# Mutations in a minibinder against SecD

The target is preprotein translocase subunit SecD from Pseudomonadota.

Target sequence: MRAEQLLPDDQDRLDAGDTTIRKGTVGAFLINARVLTDPHASTDERARAEADVLDALPALRALGLFDVLDVRDRALRAWLDAH

Starting binder sequence: PRRRYSPARAAIFSFFRRNLSSPRFRALVRRIAGDDDDVDDDAAIERAADLLFGPFLPPPDADGDDDEEARELAREFFDYFRPR

In silico complex, binder last:
Amino acid sequence: MRAEQLLPDDQDRLDAGDTTIRKGTVGAFLINARVLTDPHASTDERARAEADVLDALPALRALGLFDVLDVRDRALRAWLDAH
Amino acid sequence: PRRRYSPARAAIFSFFRRNLSSPRFRALVRRIAGDDDDVDDDAAIERAADLLFGPFLPPPDADGDDDEEARELAREFFDYFRPR
């Protein structure tokens, strides 16, 4: 099963104001966060993870995720706060 | 019948369940689950987790033990988040 196959027109998103929250948004964030906190990640892997987090950040904020959960990793939290 | 024992899935659900005592977290889960009074907390957690994690959440009927990616996802969720 691929993510693209799981994005039909019904129940795969939640609208939050002007922003649409895609199915798997938090899971994808966790995968990208692992790369961003991995000292062994290559420069290309890190750059991709940063771009993907930045693309998802409006949706994560519109969901209110960071109103109910804190990011524990200090460096990641500072990076998110700077963007 | 009870759910399959995917340890990664169970750990994520346990985190959601422990945090339902927080009104803000409960409101988030219910908002995602459709805010239906007929849906109990466990069903609401399942709907919320499925939306938020999508294909990254192991299915409840996964055969046997979790794969490595599922274990990493559960660990990362606890490593990166704590309730406010």
């Amino acid at each position: 099963m691929r993510a693209e196959q799981l994005l039909p027109d019904d129940q795969d998103r939640l609208d939050a104001g002007d922003t649409t929250i895609r199915k798997g948004t938090v899971g994808a964030f966790l995968i990208n966060a692992r790369v961003l906190t991995d000292p062994h990640a290559s420069t290309d892997e890190r750059a991709r993870a940063e771009a993907d987090v930045l693309d998802a950040l409006p949706a994560l904020r519109a969901l209110g995720l960071f109103d109910v959960l804190d990011v524990r990793d200090r460096a990641l939290r500072a990076w998110l706060d700077a963007h | 019948p009870r759910r399959r024992y995917s340890p990664a899935r169970a750990a994520i659900f346990s985190f959601f369940r422990r945090n339902l005592s927080s009104p803000r977290f409960r409101a988030l889960v219910r908002r995602i689950a459709g805010d239906d009074d007929d849906v109990d907390d466990d069903a609401a957690i399942e709907r919320a987790a499925d939306l938020l994690f999508g294909p990254f959440l192991p299915p409840p009927d996964a055969d046997g033990d979790d794969d490595e990616e599922a274990r990493e996802l559960a660990r990362e969720f606890f490593d990166y988040f704590r309730p406010r």

All structures and binding outcomes here are computational predictions, not measurements.

## p.Asp79Arg

What happens when the charge at binder position 79, in helix 4, is reversed?

Result: p.Asp79Arg is predicted to improve binding, and this candidate becomes the incumbent, the design on which further mutations are made. Asp79 only grazes target Arg72, whereas Arg79 hydrogen-bonds to it through its own backbone. Target Arg34 also switches its salt bridge from binder Glu76 to Glu72, so the benefit may come from a small repositioning.

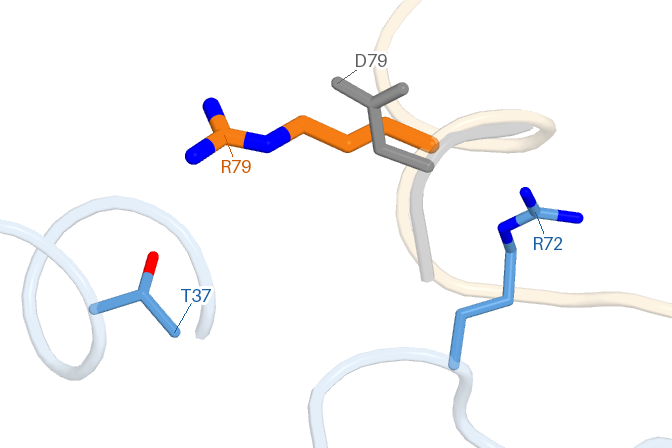
p.Asp79Arg beside target Thr37 and Arg72, with the old side chain gray, the new one orange and target residues blue. The close-ups each come from a single predicted structure, whose polar contacts are dashed; only those that persist from model to model count as bonds in the text.

## p.Leu51Lys

How does lysine fare in place of binder Leu51, in helix 3?

Result: p.Leu51Lys is predicted to impair binding, so the incumbent stays. Lysine keeps leucine's contact with target Leu14 and its backbone hydrogen bond with Gly24, but loses contact with Lys23. A positive charge probably sits poorly beside that target lysine.

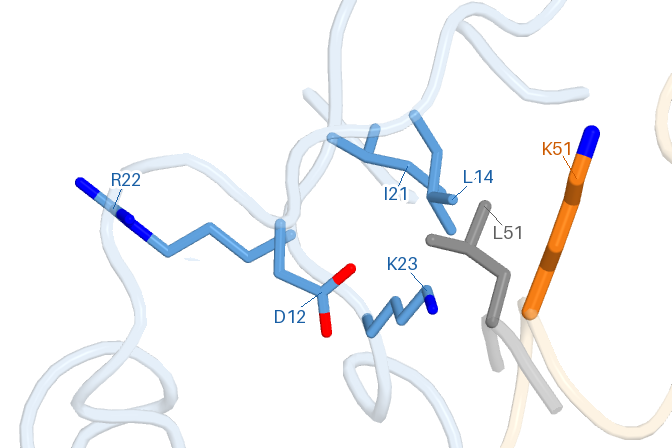
p.Leu51Lys near target Leu14, Arg22 and Lys23.

## p.Phe81Met

What if Phe81, in the binder's strand, becomes methionine?

Result: p.Phe81Met is predicted to impair binding and is dropped. Phenylalanine lies among target Phe29, Leu30, Leu65, Leu69 and Val71, while methionine reaches only Leu65 and Leu69. The slimmer, flexible chain seems to fill this hydrophobic pocket less well.

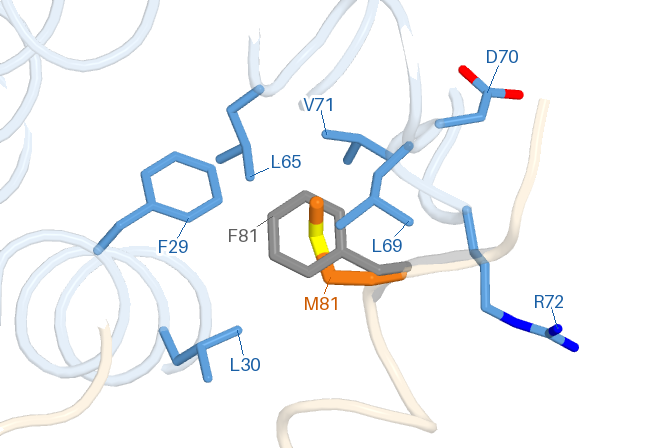
p.Phe81Met among target Phe29, Leu30, Leu65, Leu69 and Val71.

## p.Leu52Ile

What follows from exchanging binder Leu52, in helix 3, for its isomer?

Result: p.Leu52Ile is predicted to impair binding severely, and leucine stays. Isoleucine still touches target Val26, but the backbone hydrogen bonds with Thr25, Val26 and Gly27 disappear. Because isoleucine branches closer to the main chain, it may hold the two backbones apart.

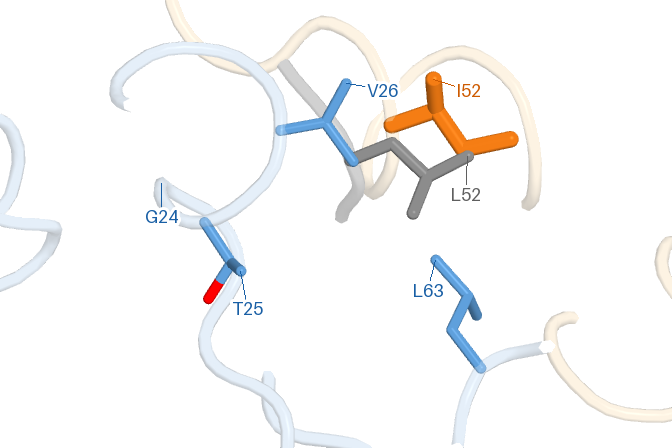
p.Leu52Ile beside target Gly24, Thr25, Val26 and Leu63.

## p.Arg84Gly

What is the effect of glycine at the binder's C-terminus?

Result: The incumbent stands, as p.Arg84Gly is predicted to impair binding. Arginine lies along target Asp67 to Asp70, hydrogen-bonds to the Phe66 backbone and forms a salt bridge with Asp70. Glycine retains only the backbone hydrogen bond with target Val68, suggesting that the side chain helps secure this end.

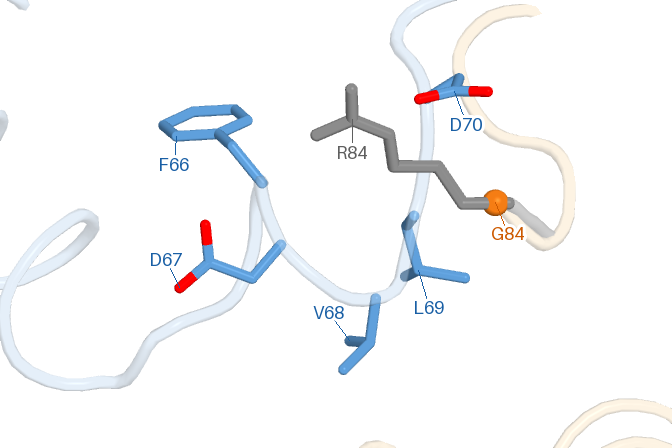
p.Arg84Gly alongside target Phe66 to Asp70.

## p.Arg24Met

How does methionine compare with binder Arg24, in helix 2?

Result: p.Arg24Met is predicted to impair binding and is set aside. Arginine skims target Asp67 and Val68; methionine rests against Asp67, while binder Arg31 loses its hydrogen bond to the target Leu63 backbone. That loss, or placing a nonpolar group against an acid, may be responsible.

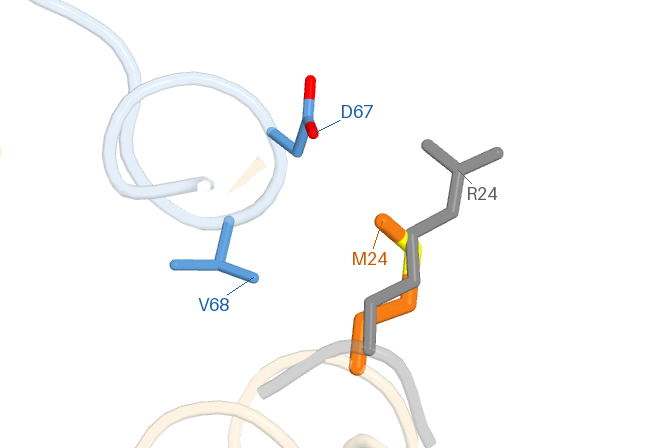
p.Arg24Met next to target Asp67 and Val68.

## p.Phe81Tyr

What does adding a hydroxyl to binder Phe81 do?

Result: p.Phe81Tyr is predicted to impair binding, so phenylalanine remains. Tyrosine gives up the pocket formed by target Phe29, Leu30, Leu65, Leu69 and Val71, and contacts Val68 instead. The pocket probably lacks the room or a polar partner for the hydroxyl.

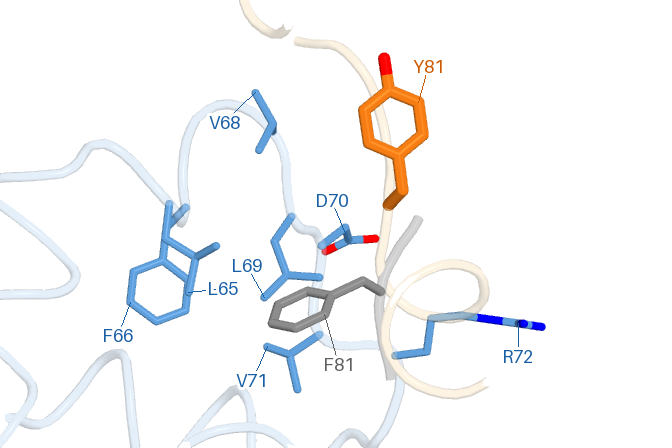
p.Phe81Tyr with target Leu65, Val68, Leu69 and Val71.

## p.Phe25Leu

What happens when leucine replaces binder Phe25, in helix 2?

Result: p.Phe25Leu is predicted to impair binding and is not kept. Both side chains touch target Val68, so the local contacts do not explain the outcome. Farther away, binder Pro55 loses contact with target Leu7, and binder Arg79 loses its hydrogen bond to target Arg72.

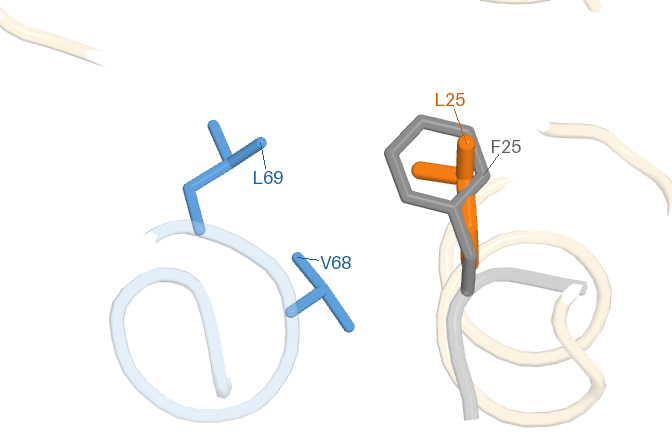
p.Phe25Leu beside target Val68 and Leu69.

## p.Phe56Leu

How does the same substitution fare at Phe56, in a binder loop?

Result: p.Phe56Leu leaves predicted binding about the same, and the incumbent is retained. Leucine preserves the contacts with target Leu6, Gly27 and Ile31 but misses Ala28, while binder Phe53 gains target Leu30. Hydrophobic coverage seems to matter more here than an aromatic ring.

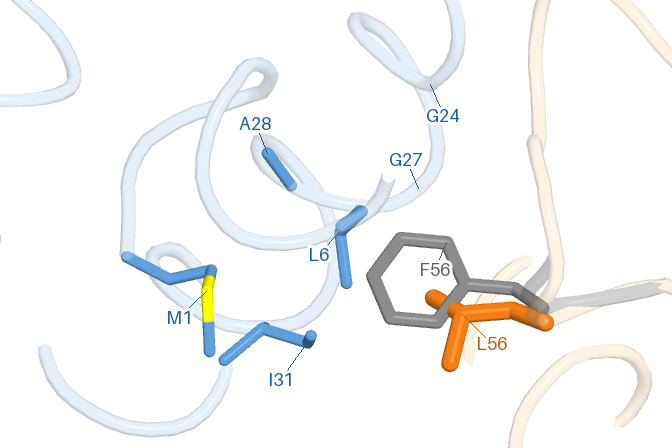
p.Phe56Leu against target Leu6, Gly27, Ala28 and Ile31.

## p.Arg24Trp

What does tryptophan do at binder position 24?

Result: p.Arg24Trp is predicted to impair binding greatly and is discarded. Where arginine brushes target Asp67 and Val68, tryptophan settles against Leu69. Binder Phe15, Phe25 and Ile32 lose their respective contacts with target Leu69, Val68 and Leu14, suggesting that the bulky ring displaces existing packing.

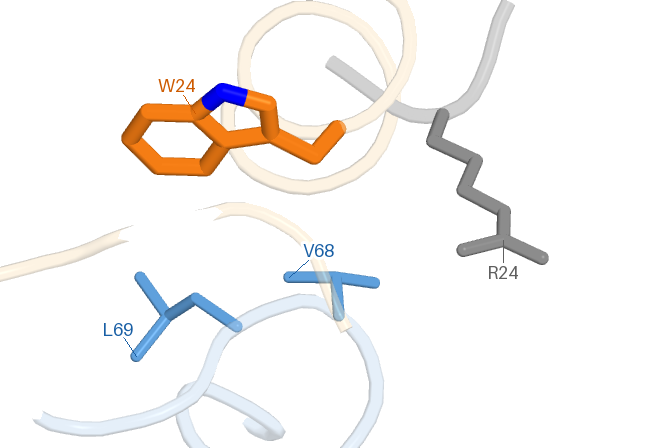
p.Arg24Trp near target Val68 and Leu69, with the old binder superimposed on the new pose.

## p.Arg24Pro

And if binder Arg24 becomes proline?

Result: Predicted binding is essentially unchanged by p.Arg24Pro, so arginine stays. Proline keeps a faint contact with target Val68 but none with Asp67. Arginine's light contacts here appear dispensable.

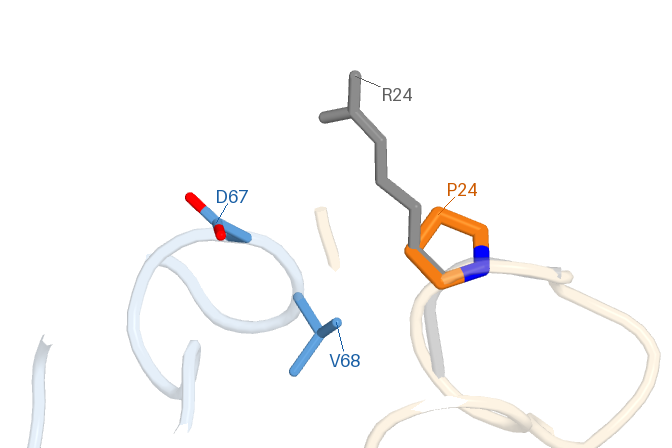
p.Arg24Pro beside target Asp67 and Val68.

## p.Glu72Tyr

How does tyrosine compare with binder Glu72, in helix 4?

Result: p.Glu72Tyr is predicted to impair binding, leaving the incumbent in place. Both residues lie against target Arg34, but tyrosine replaces the salt bridge with a hydrogen bond. A neutral partner probably cannot make up for the lost charge attraction.

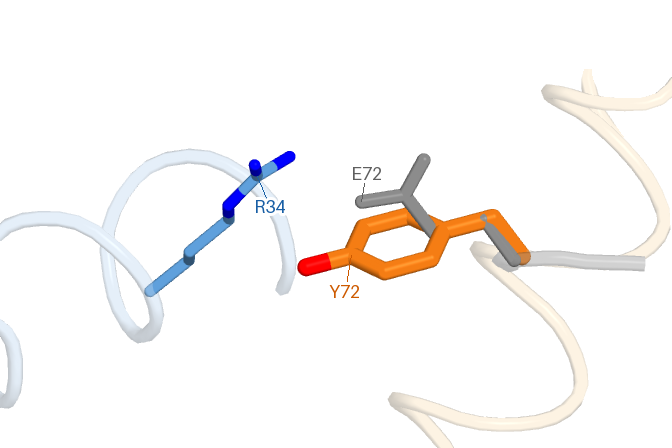
p.Glu72Tyr facing target Arg34.

## p.Leu51Tyr

What comes of an aromatic side chain at binder position 51?

Result: p.Leu51Tyr is predicted to impair binding and is not carried forward. Beyond leucine's contacts with target Leu14 and Lys23, tyrosine reaches Asp12, Arg13, Ile21 and Arg22 and adds hydrogen bonds to the target backbone. The richer contacts do not explain the outcome, though crowding or burial of polar groups could carry a cost.

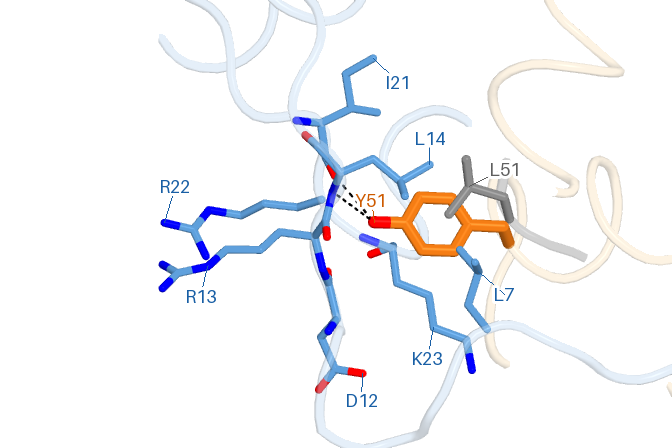
p.Leu51Tyr among target Asp12 to Leu14 and Ile21 to Lys23.

## p.Arg24Glu

What if binder position 24 carries a negative charge?

Result: Arginine stays, because p.Arg24Glu is predicted to impair binding. Glutamate still grazes target Val68 but no longer Asp67, and binder Arg31 loses a hydrogen bond to the target Ala62 backbone. Repulsion from target Asp67 is a plausible cause.

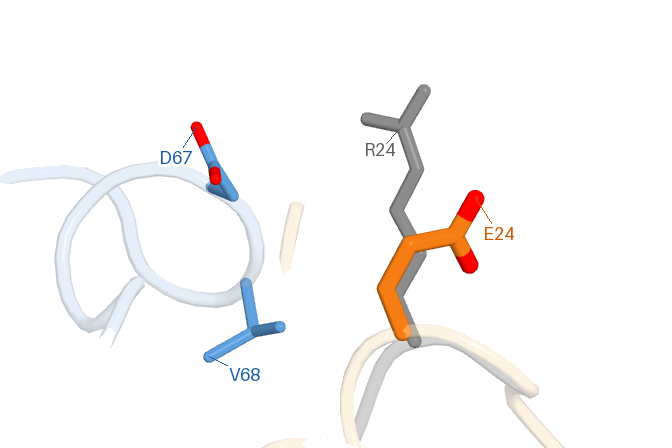
p.Arg24Glu near target Asp67 and Val68.

## p.Leu51Ser

How does a small polar residue fare at binder position 51?

Result: p.Leu51Ser is predicted to impair binding and is dropped. The backbone hydrogen bond with target Gly24 survives, but the packing against Leu14 and Lys23 does not. Together with the lysine and tyrosine candidates, this suggests a preference for a medium-sized nonpolar side chain.

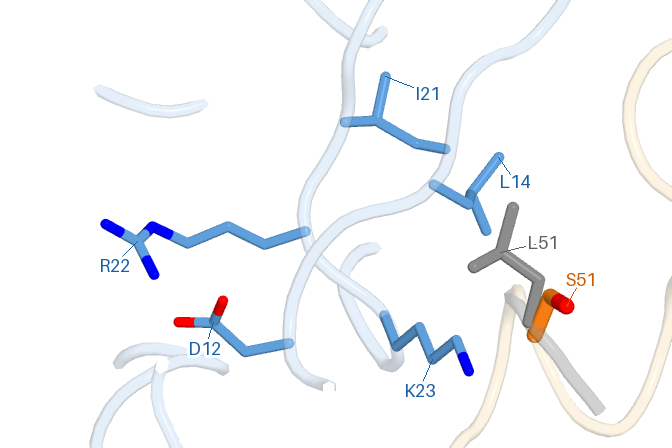
p.Leu51Ser beside target Leu14, Ile21 and Lys23.

## p.Glu76Leu

What happens when binder Glu76, in helix 4, becomes leucine?

Result: p.Glu76Leu is predicted to improve binding and joins p.Asp79Arg in the incumbent. Glutamate makes only glancing contact with target Leu30 and Arg34, whereas leucine nestles against Leu30, Ile31 and Arg34. With binder Glu72 already pairing with that arginine's charge, a nonpolar residue probably suits this patch better.

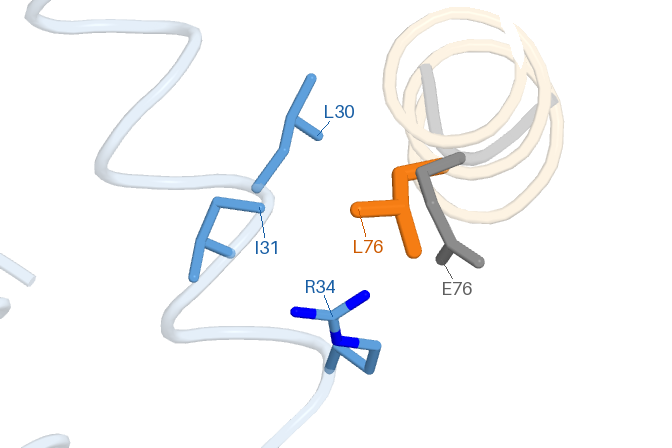
p.Glu76Leu against target Leu30, Ile31 and Arg34.

## p.Arg24Gly

What follows from removing the side chain of binder Arg24?

Result: p.Arg24Gly is predicted to make little difference to binding, and the incumbent holds. The marginal contact with target Val68 persists, that with Asp67 goes, and binder Leu28 gains target Leu65. As with proline, the arginine side chain appears unnecessary.

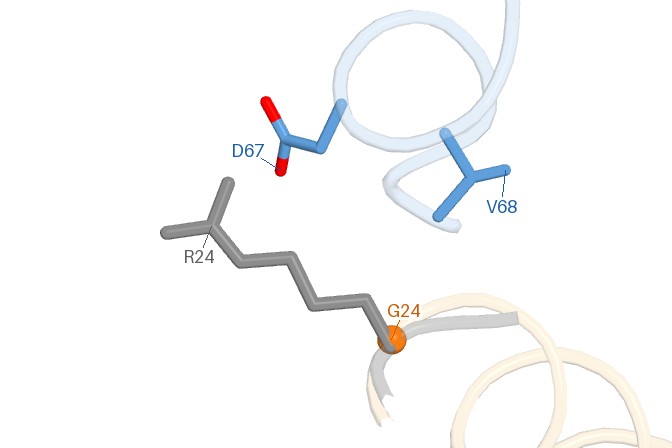
p.Arg24Gly next to target Asp67 and Val68.

## p.Leu28Phe

How does phenylalanine compare with binder Leu28, in helix 2?

Result: p.Leu28Phe is predicted to improve binding, making this candidate the incumbent. Leucine scarcely reaches target Leu63, Gly64, Leu65 and Val68, while the larger ring sits against them all, probably filling spare space. Binder Asp50 also gains a salt bridge with target Lys23, and binder Arg24 a hydrogen bond to the target Asp67 backbone, although binder Ile32 loses target Leu63.

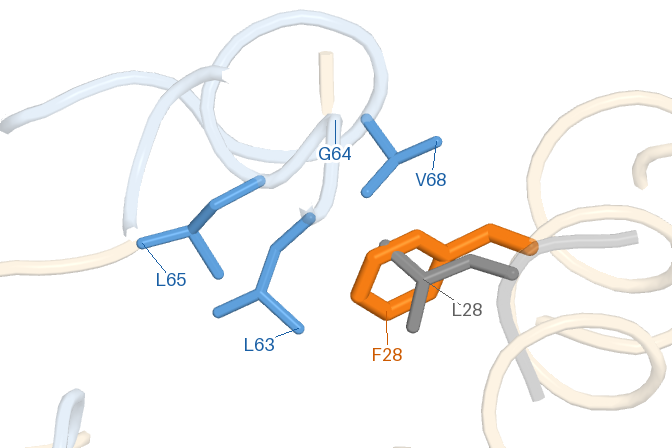
p.Leu28Phe among target Leu63, Gly64, Leu65 and Val68.

## p.Leu28Phe/p.Glu76Leu/p.Asp79Arg

The best design overall carries these three mutations. Together they are predicted to improve binding greatly over the start, and the interface is modelled with confidence.

Final binder sequence: PRRRYSPARAAIFSFFRRNLSSPRFRAFVRRIAGDDDDVDDDAAIERAADLLFGPFLPPPDADGDDDEEARELARLFFRYFRPR

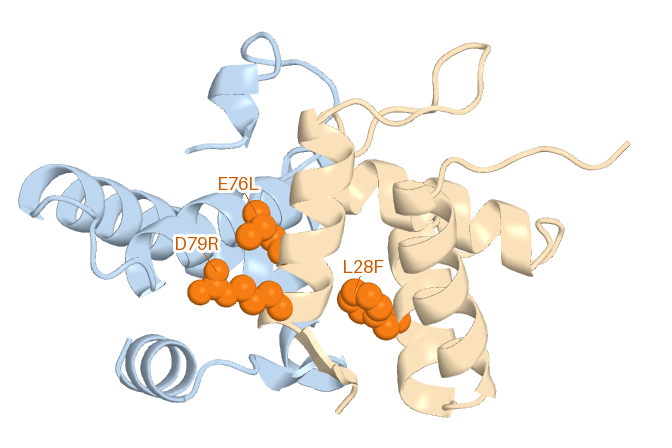
The whole final complex, with the target pale blue, the binder pale orange and the side chains that differ from the start as orange spheres.

## What does this target want from a binder?

The predictions favor hydrophobic side chains sized to their sites. On the binder, that means phenylalanine at 81 in the pocket around target Phe29 and Leu69, phenylalanine at 25 and 28 beside target Val68, leucine at 51 against target Leu14, and leucine at 76 against target Leu30 and Ile31. Binder position 56 accepts either residue.

They also favor keeping the polar anchors: binder Leu52 with its backbone hydrogen bonds to target Thr25 through Gly27, binder Glu72 paired with target Arg34, and binder Arg84 paired with target Asp70. Arginine is preferred to aspartate at binder position 79.

The changes to avoid most, by these predictions, are isoleucine at binder position 52 and tryptophan at 24. Position 24 tolerates glycine or proline, but methionine and glutamate are disfavored. So are methionine or tyrosine at 81, and lysine, serine or tyrosine at 51, even where the replacement makes more contacts.